Interviewer: The target is an Hpt domain-containing protein from Jannaschia.

Target sequence: MIDTDRLAELESEIGAEDLGFIIAIYLEEADEMLARIDAGLSDEDHARALHFLRSGALNIGLRGVARASAELENSRDVSVPEETARLRTLLEESRVRLGTLLDAA

Starting minibinder: SLYEEAMRRLRATFERWKGRLRTEEDLAALARELLGVAIAYVYEALPFGPEGVTEEEYEEEREIHELILRIVKEGRAEMKRRAAQ

Computed backbone of the complex, before any changes:
Amino acid sequence: MIDTDRLAELESEIGAEDLGFIIAIYLEEADEMLARIDAGLSDEDHARALHFLRSGALNIGLRGVARASAELENSRDVSVPEETARLRTLLEESRVRLGTLLDAA
Amino acid sequence: SLYEEAMRRLRATFERWKGRLRTEEDLAALARELLGVAIAYVYEALPFGPEGVTEEEYEEEREIHELILRIVKEGRAEMKRRAAQ
């Protein structure tokens, strides 16, 4: 779910306060991107949306979101509502887990 | 290159905000603008297709995100200095 080694690296570089701040902004942007997918995107823009979600998630250590985004980027065998529900669940689980990890630090 | 343009836009964005960072809302607006540059880079620069991104493209994306993190840190420091005056 969460890449704790990556989070520790980032925390040492920018501090816990700024790490938490930028994670919250990413999660907001991710929610907006999922809303765009729900509203409908061309095949090209849809793939780019999933790529952005994967790339940002990898950068801040959201391993579960990154894996799901990569899987969906390579094969979209599920419906759009099913896709976005899966990603929203992972984002919410990540948000809860991050709150616990960052507060414990 | 599109990568170099993205990096330039990130720095230019911070320069526009530098004297205006007073509140958490200002810092959040800066961060959203910076992520917008990253979104534009991905949308414009990376090929559509099932093969994904090359290792070089991945590293460039990582550098863009790392610069965003450093700018947010610098922006908060600027905000705190202004609040202390």

Designer: All structures and binding effects described here come from computational prediction, not laboratory measurement.

Interviewer: The first step is P50T, in a binder loop. What happens?

Designer: Predicted binding is essentially unchanged, so the starting design remains the reference. Proline only grazes the target's Asn74, and threonine only grazes that residue and Arg54.

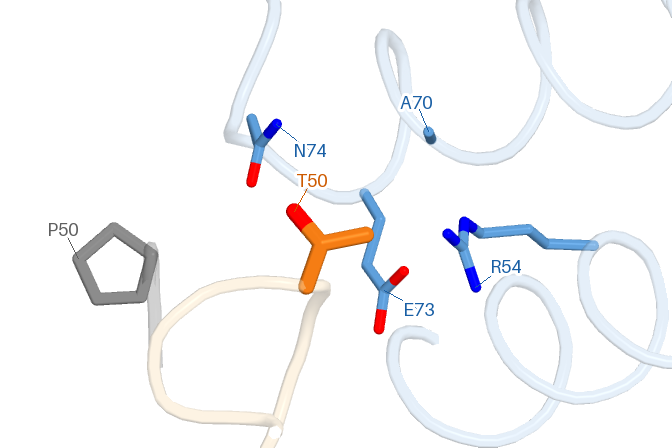
P50T near target Arg54, Ala70, Glu73 and Asn74, with the old binder laid onto the new pose, the old side chain gray, the new one orange and target residues blue. Here and below, any dashes link polar atoms that lie close in one sampled model; the text goes by what most predictions agree on, which may be fewer bonds.

Interviewer: And Y43L, in helix 2?

Designer: It is computed to be neutral and is not kept. Leucine gives up tyrosine's contact with target Asp45 but still lies against Arg48 and keeps a backbone hydrogen bond to it, which may suffice.

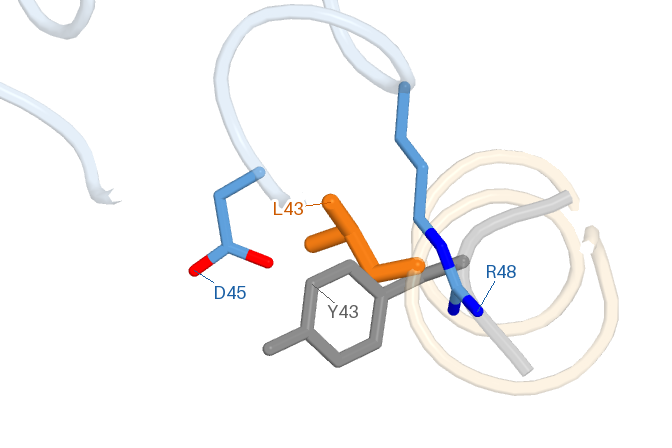
Y43L beside target Asp45 and Arg48.

Interviewer: What about L2E, in helix 1?

Designer: L2E is predicted to improve binding and enters the reference. Neither side chain makes lasting contact with the target. Elsewhere, binder Val42 and Leu46 gain backbone hydrogen bonds to target Arg48, and Tyr43 bonds to the backbone of target Asp45. The contacts don't explain how this distant edit acts.

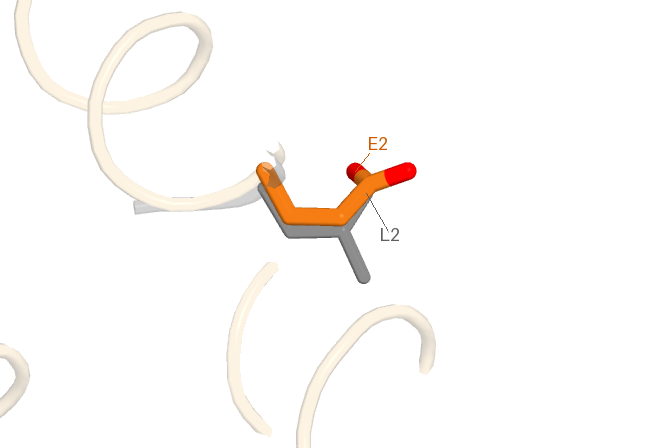
L2E, with no target residue near enough to draw.

Interviewer: How does K73H+K80R fare, in helix 3?

Designer: The pair is predicted to stabilize the complex, and both edits carry forward. Lys73 rests against target Ile14 and hydrogen-bonds to the backbone of Glu13. Histidine keeps the Ile14 contact, bonds to that residue's backbone instead and adds a hydrogen bond to Asp18. Arg80 preserves lysine's salt bridge to target Glu17, while binder Arg32 gains bridges to target Glu29 and Glu32. This step cannot apportion the credit.

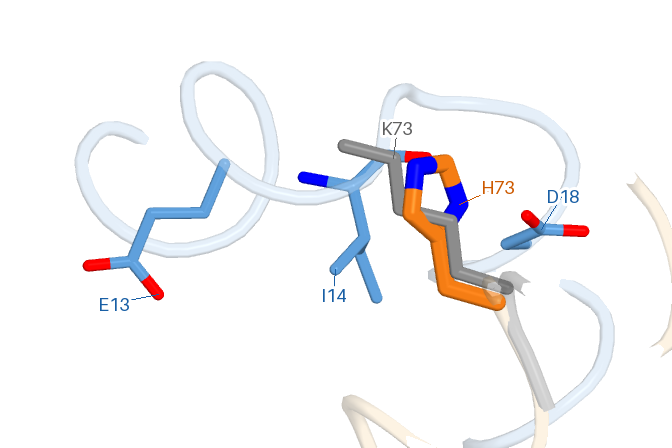
K73H with target Glu13, Ile14 and Asp18.

Interviewer: What does L46D+P50Q do in the loop?

Designer: Predicted binding is reduced, so the reference stays. Leu46 lies against target His51 and makes a backbone hydrogen bond to Arg48; aspartate does neither. Position 50 stays clear of the target either way, and helix 2 loses contacts with target Ile25, Glu29 and Met33. Losing the leucine is a plausible cause, though not an isolated one.

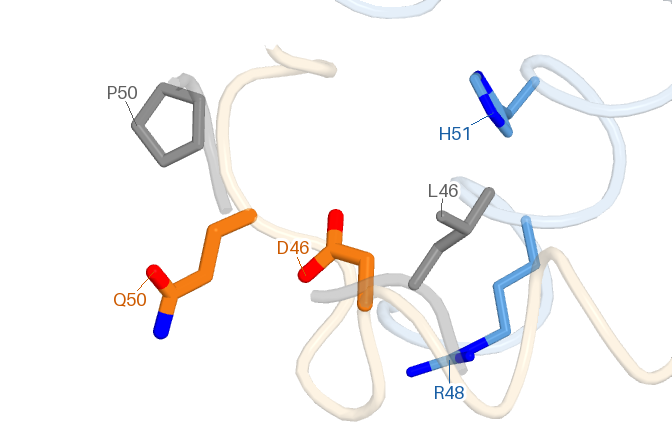
L46D+P50Q with target Arg48 and His51.

Interviewer: Next is H73R.

Designer: That is computed to be unfavorable and is dropped. Arginine behaves like the original lysine, touching target Ile14 and bonding to the Glu13 backbone. Histidine's bonds to Asp18 and the Ile14 backbone disappear, suggesting that placement of polar atoms matters more than positive charge here.

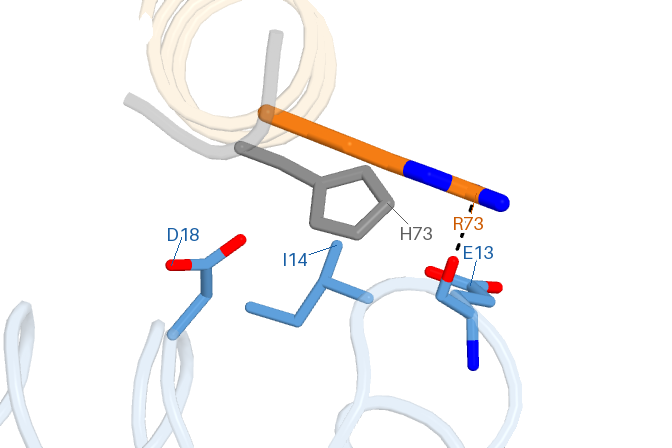
H73R with target Glu13, Ile14 and Asp18.

Interviewer: And L27F+F48N, in helix 2 and the loop?

Designer: This is a far poorer predicted binder, and the reference holds. Phe27 meets target Phe21 as leucine does, but binder Ala28 loses its contact there. Phe48 rests against target Glu44, whereas the small, polar asparagine only brushes Arg48. Either crowding at 27 or lost aromatic surface at 48 could be responsible.

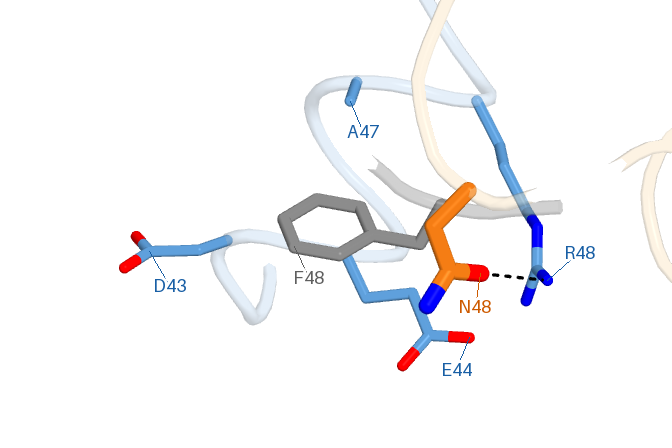
F48N with target Asp43, Glu44, Ala47 and Arg48.

Interviewer: What comes of H73L?

Designer: It is predicted to impair binding severely and is discarded. Leucine still touches target Ile14, but its side chain cannot hydrogen-bond, and both the Asp18 and backbone bonds vanish. Some helix 2 contacts go too. Arginine keeps a hydrogen bond and costs less, so this position seems to need polar interactions alongside packing.

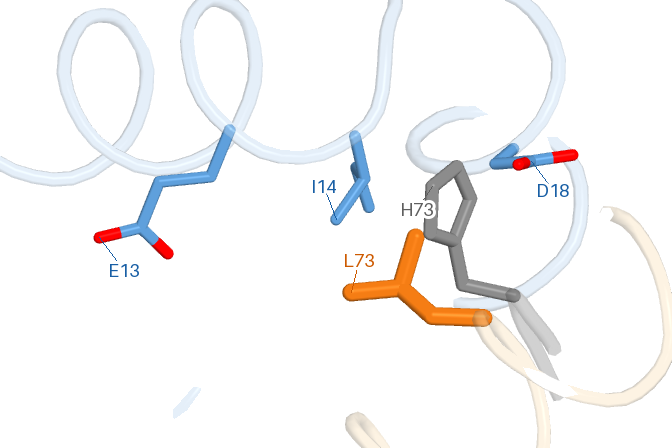
H73L with target Glu13, Ile14 and Asp18.

Interviewer: How about V42G+R76L, in helices 2 and 3?

Designer: The pair is predicted to destabilize the complex and is not adopted. Val42 nestles against target Arg48, His51 and Phe52; glycine loses all of that and also tends to loosen helices. Leu76 touches target Asp18 and Phe21 but forfeits arginine's salt bridges to Glu17 and Asp18. The binder also takes a different pose, so neither loss can be singled out.

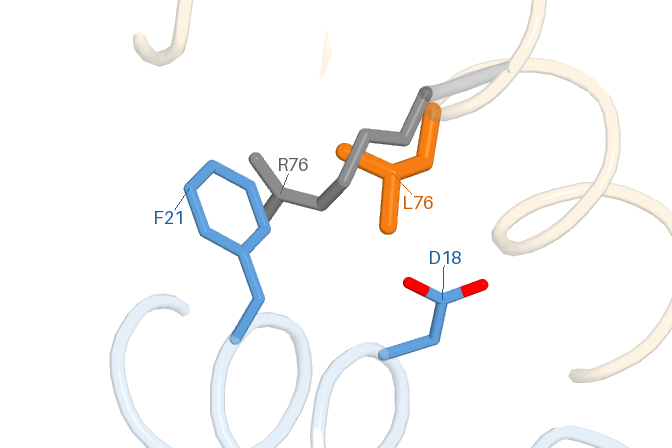
R76L with target Asp18 and Phe21, the old binder laid onto the new pose.

Interviewer: And A38L, in helix 2?

Designer: Predicted binding stays about level, leaving the reference as it is. Leucine reaches target Phe52, which alanine does not, but this extra hydrophobic contact brings no evident benefit.

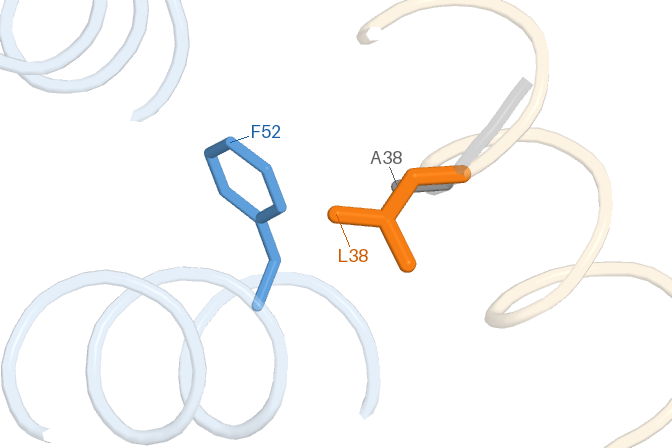
A38L beside target Phe52.

Interviewer: What does R32K+Y58R do, in helices 2 and 3?

Designer: It is computed to be unfavorable, so neither edit stays. Arg32 bridges to target Glu28, Glu29 and Glu32. Lysine, lacking the broad guanidinium group, keeps only the Glu28 bridge, though it touches Ile25. Tyr58 lies against target His51 and Arg54, while Arg58 loses that packing and brings positive charge near Arg54. Both changes could contribute.

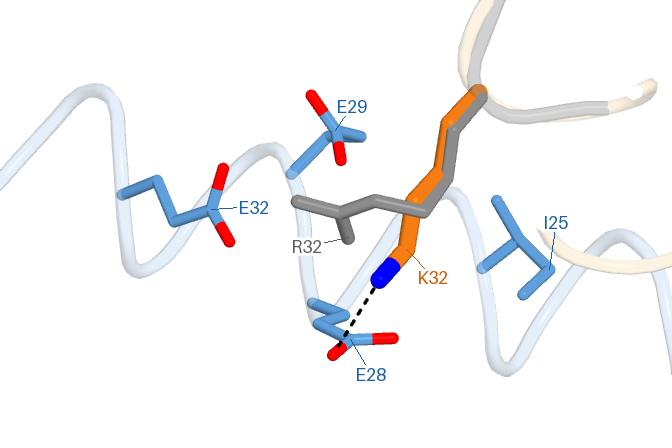
R32K with target Ile25, Glu28, Glu29 and Glu32.

Interviewer: Then E66N+L69Y, both in helix 3?

Designer: Predicted binding is greatly improved, and this becomes the reference. Leu69 touches only target Ile22, whereas the larger tyrosine spans a hydrophobic patch of Leu10, Ile14, Ile22 and Ile60. Glu66 forms a salt bridge with target Arg6 but sits near the negative Glu13; neutral asparagine hydrogen-bonds to Arg6 without that repulsion. The pose shifts, bringing binder Phe48 against target His51. Fuller packing and less repulsion may both help, but their shares are unknown.

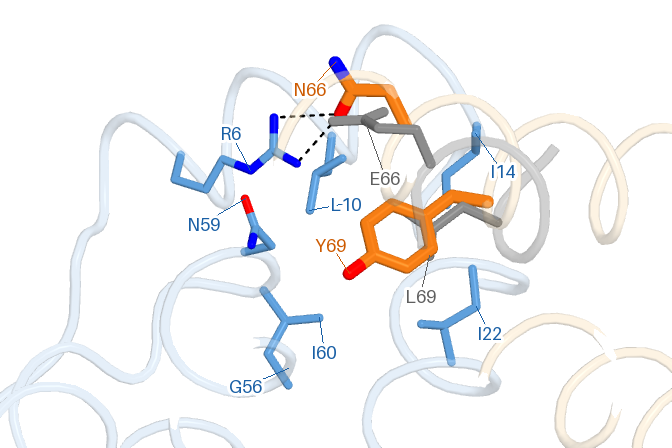
E66N+L69Y with target Arg6, Leu10, Ile14, Ile22, Gly56, Asn59 and Ile60.

Interviewer: What about R70D, next door?

Designer: It is computed to make little difference and is left out. Arginine merely skims target Glu13 and Ile14, and aspartate skims Ile14, which probably explains why reversing the charge is tolerated.

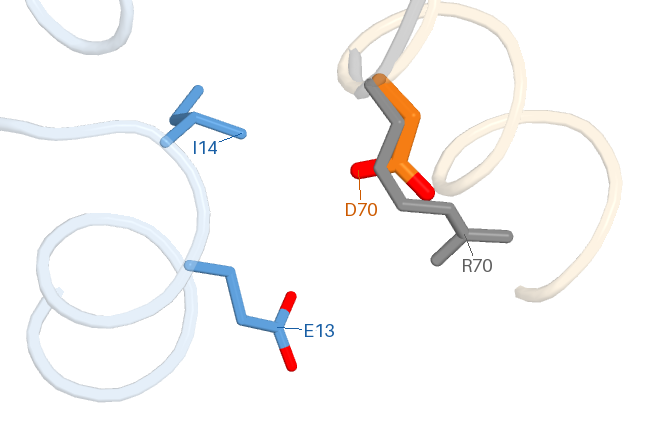
R70D near target Glu13 and Ile14.

Interviewer: And G49L, in the loop?

Designer: Predicted binding is about the same, so glycine stays. Its backbone hydrogen bond to target Glu73 gives way to leucine's glancing contact with Glu73 and Asn74. That bond appears dispensable.

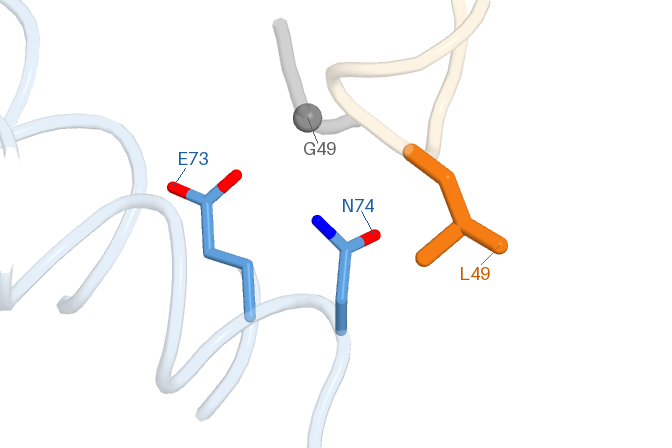
G49L near target Glu73 and Asn74, the old binder laid onto the new pose.

Interviewer: How does Y43E+H65T fare, in helices 2 and 3?

Designer: It is predicted to destabilize the complex markedly and is set aside. In the reference, Tyr43 hydrogen-bonds to target Glu44 and lies against it and Arg48; glutamate hardly reaches Arg48. Thr65 keeps histidine's contact with target Asn59 but trades a hydrogen bond to Ser55 for one to Arg6. Binder Glu61 also loses its salt bridge to target Arg54. Leucine's earlier tolerance at 43 hints that nonpolar bulk matters there, but the edits are not separated.

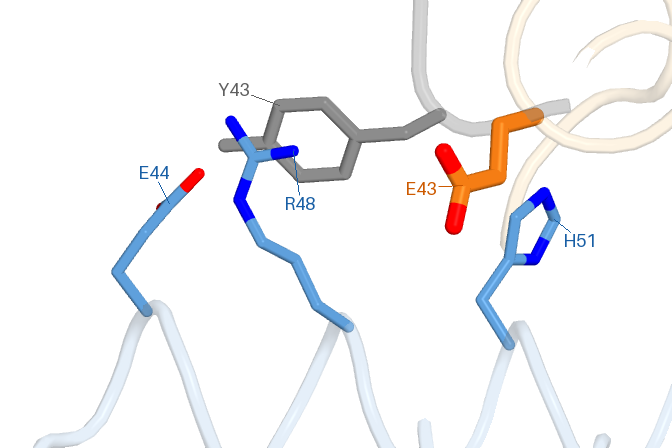
Y43E with target Glu44, Arg48 and His51.

Interviewer: And R32D+N66S, also in helices 2 and 3?

Designer: That gives a much poorer predicted binder, and the reference stands. Arg32 lies along target Ile25 and Glu29 and bridges to Glu28 and Glu29. Aspartate loses these contacts and sets a negative charge beside Glu29. The shorter Ser66 loses asparagine's hydrogen bond to target Arg6. Repulsion is a likely contributor, though serine may share the cost.

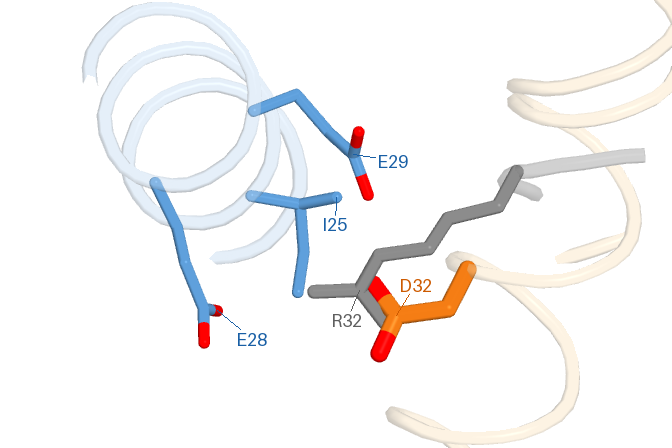
R32D with target Ile25, Glu28 and Glu29.

Interviewer: Which design comes out best overall?

Designer: The one carrying L2E+E66N+L69Y+K73H+K80R. It is a far better predicted binder than the start, with a confidently modelled interface.

Final sequence: SEYEEAMRRLRATFERWKGRLRTEEDLAALARELLGVAIAYVYEALPFGPEGVTEEEYEEEREIHNLIYRIVHEGRAEMRRRAAQ

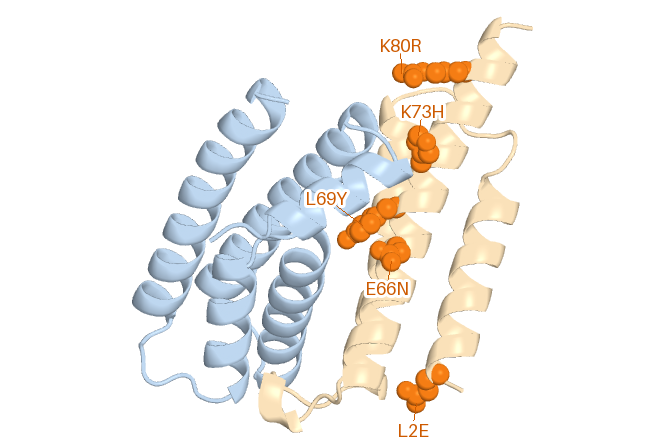
The final complex, with the target pale blue, the binder pale orange and side chains that differ from the start as orange spheres.

Interviewer: What does this target want from a binder?

Designer: The predictions favor hydrophobic cover combined with well-placed polar groups. On binder helix 3, that means a large aromatic at 69 over target Leu10, Ile14, Ile22 and Ile60, together with asparagine at 66 facing Arg6. Histidine is preferred at 73, where it reaches target Asp18 and the Ile14 backbone. Arginines at binder 32, 76 and 80 complement the target's acidic Glu28, Glu29, Glu17 and Asp18.

The better models also keep binder Leu27 and Val72 against target Phe21, and nonpolar or aromatic side chains at 42, 43, 46, 48 and 58, around the target surface from Glu44 to Leu58. Binder Glu61 and His65 supply hydrogen bonds to target Ser55. Glutamate at binder position 2 is favored for unclear reasons, while 38, 49, 50 and 70 each tolerate a substitution without gain.

The predictions argue against leucine or arginine at binder position 73. More tentatively, since the evidence comes from paired edits, they disfavor an acid at 32, a positive charge at 58, and trading the nonpolar surface at 42, 43, 46 or 48 for glycine or a polar side chain.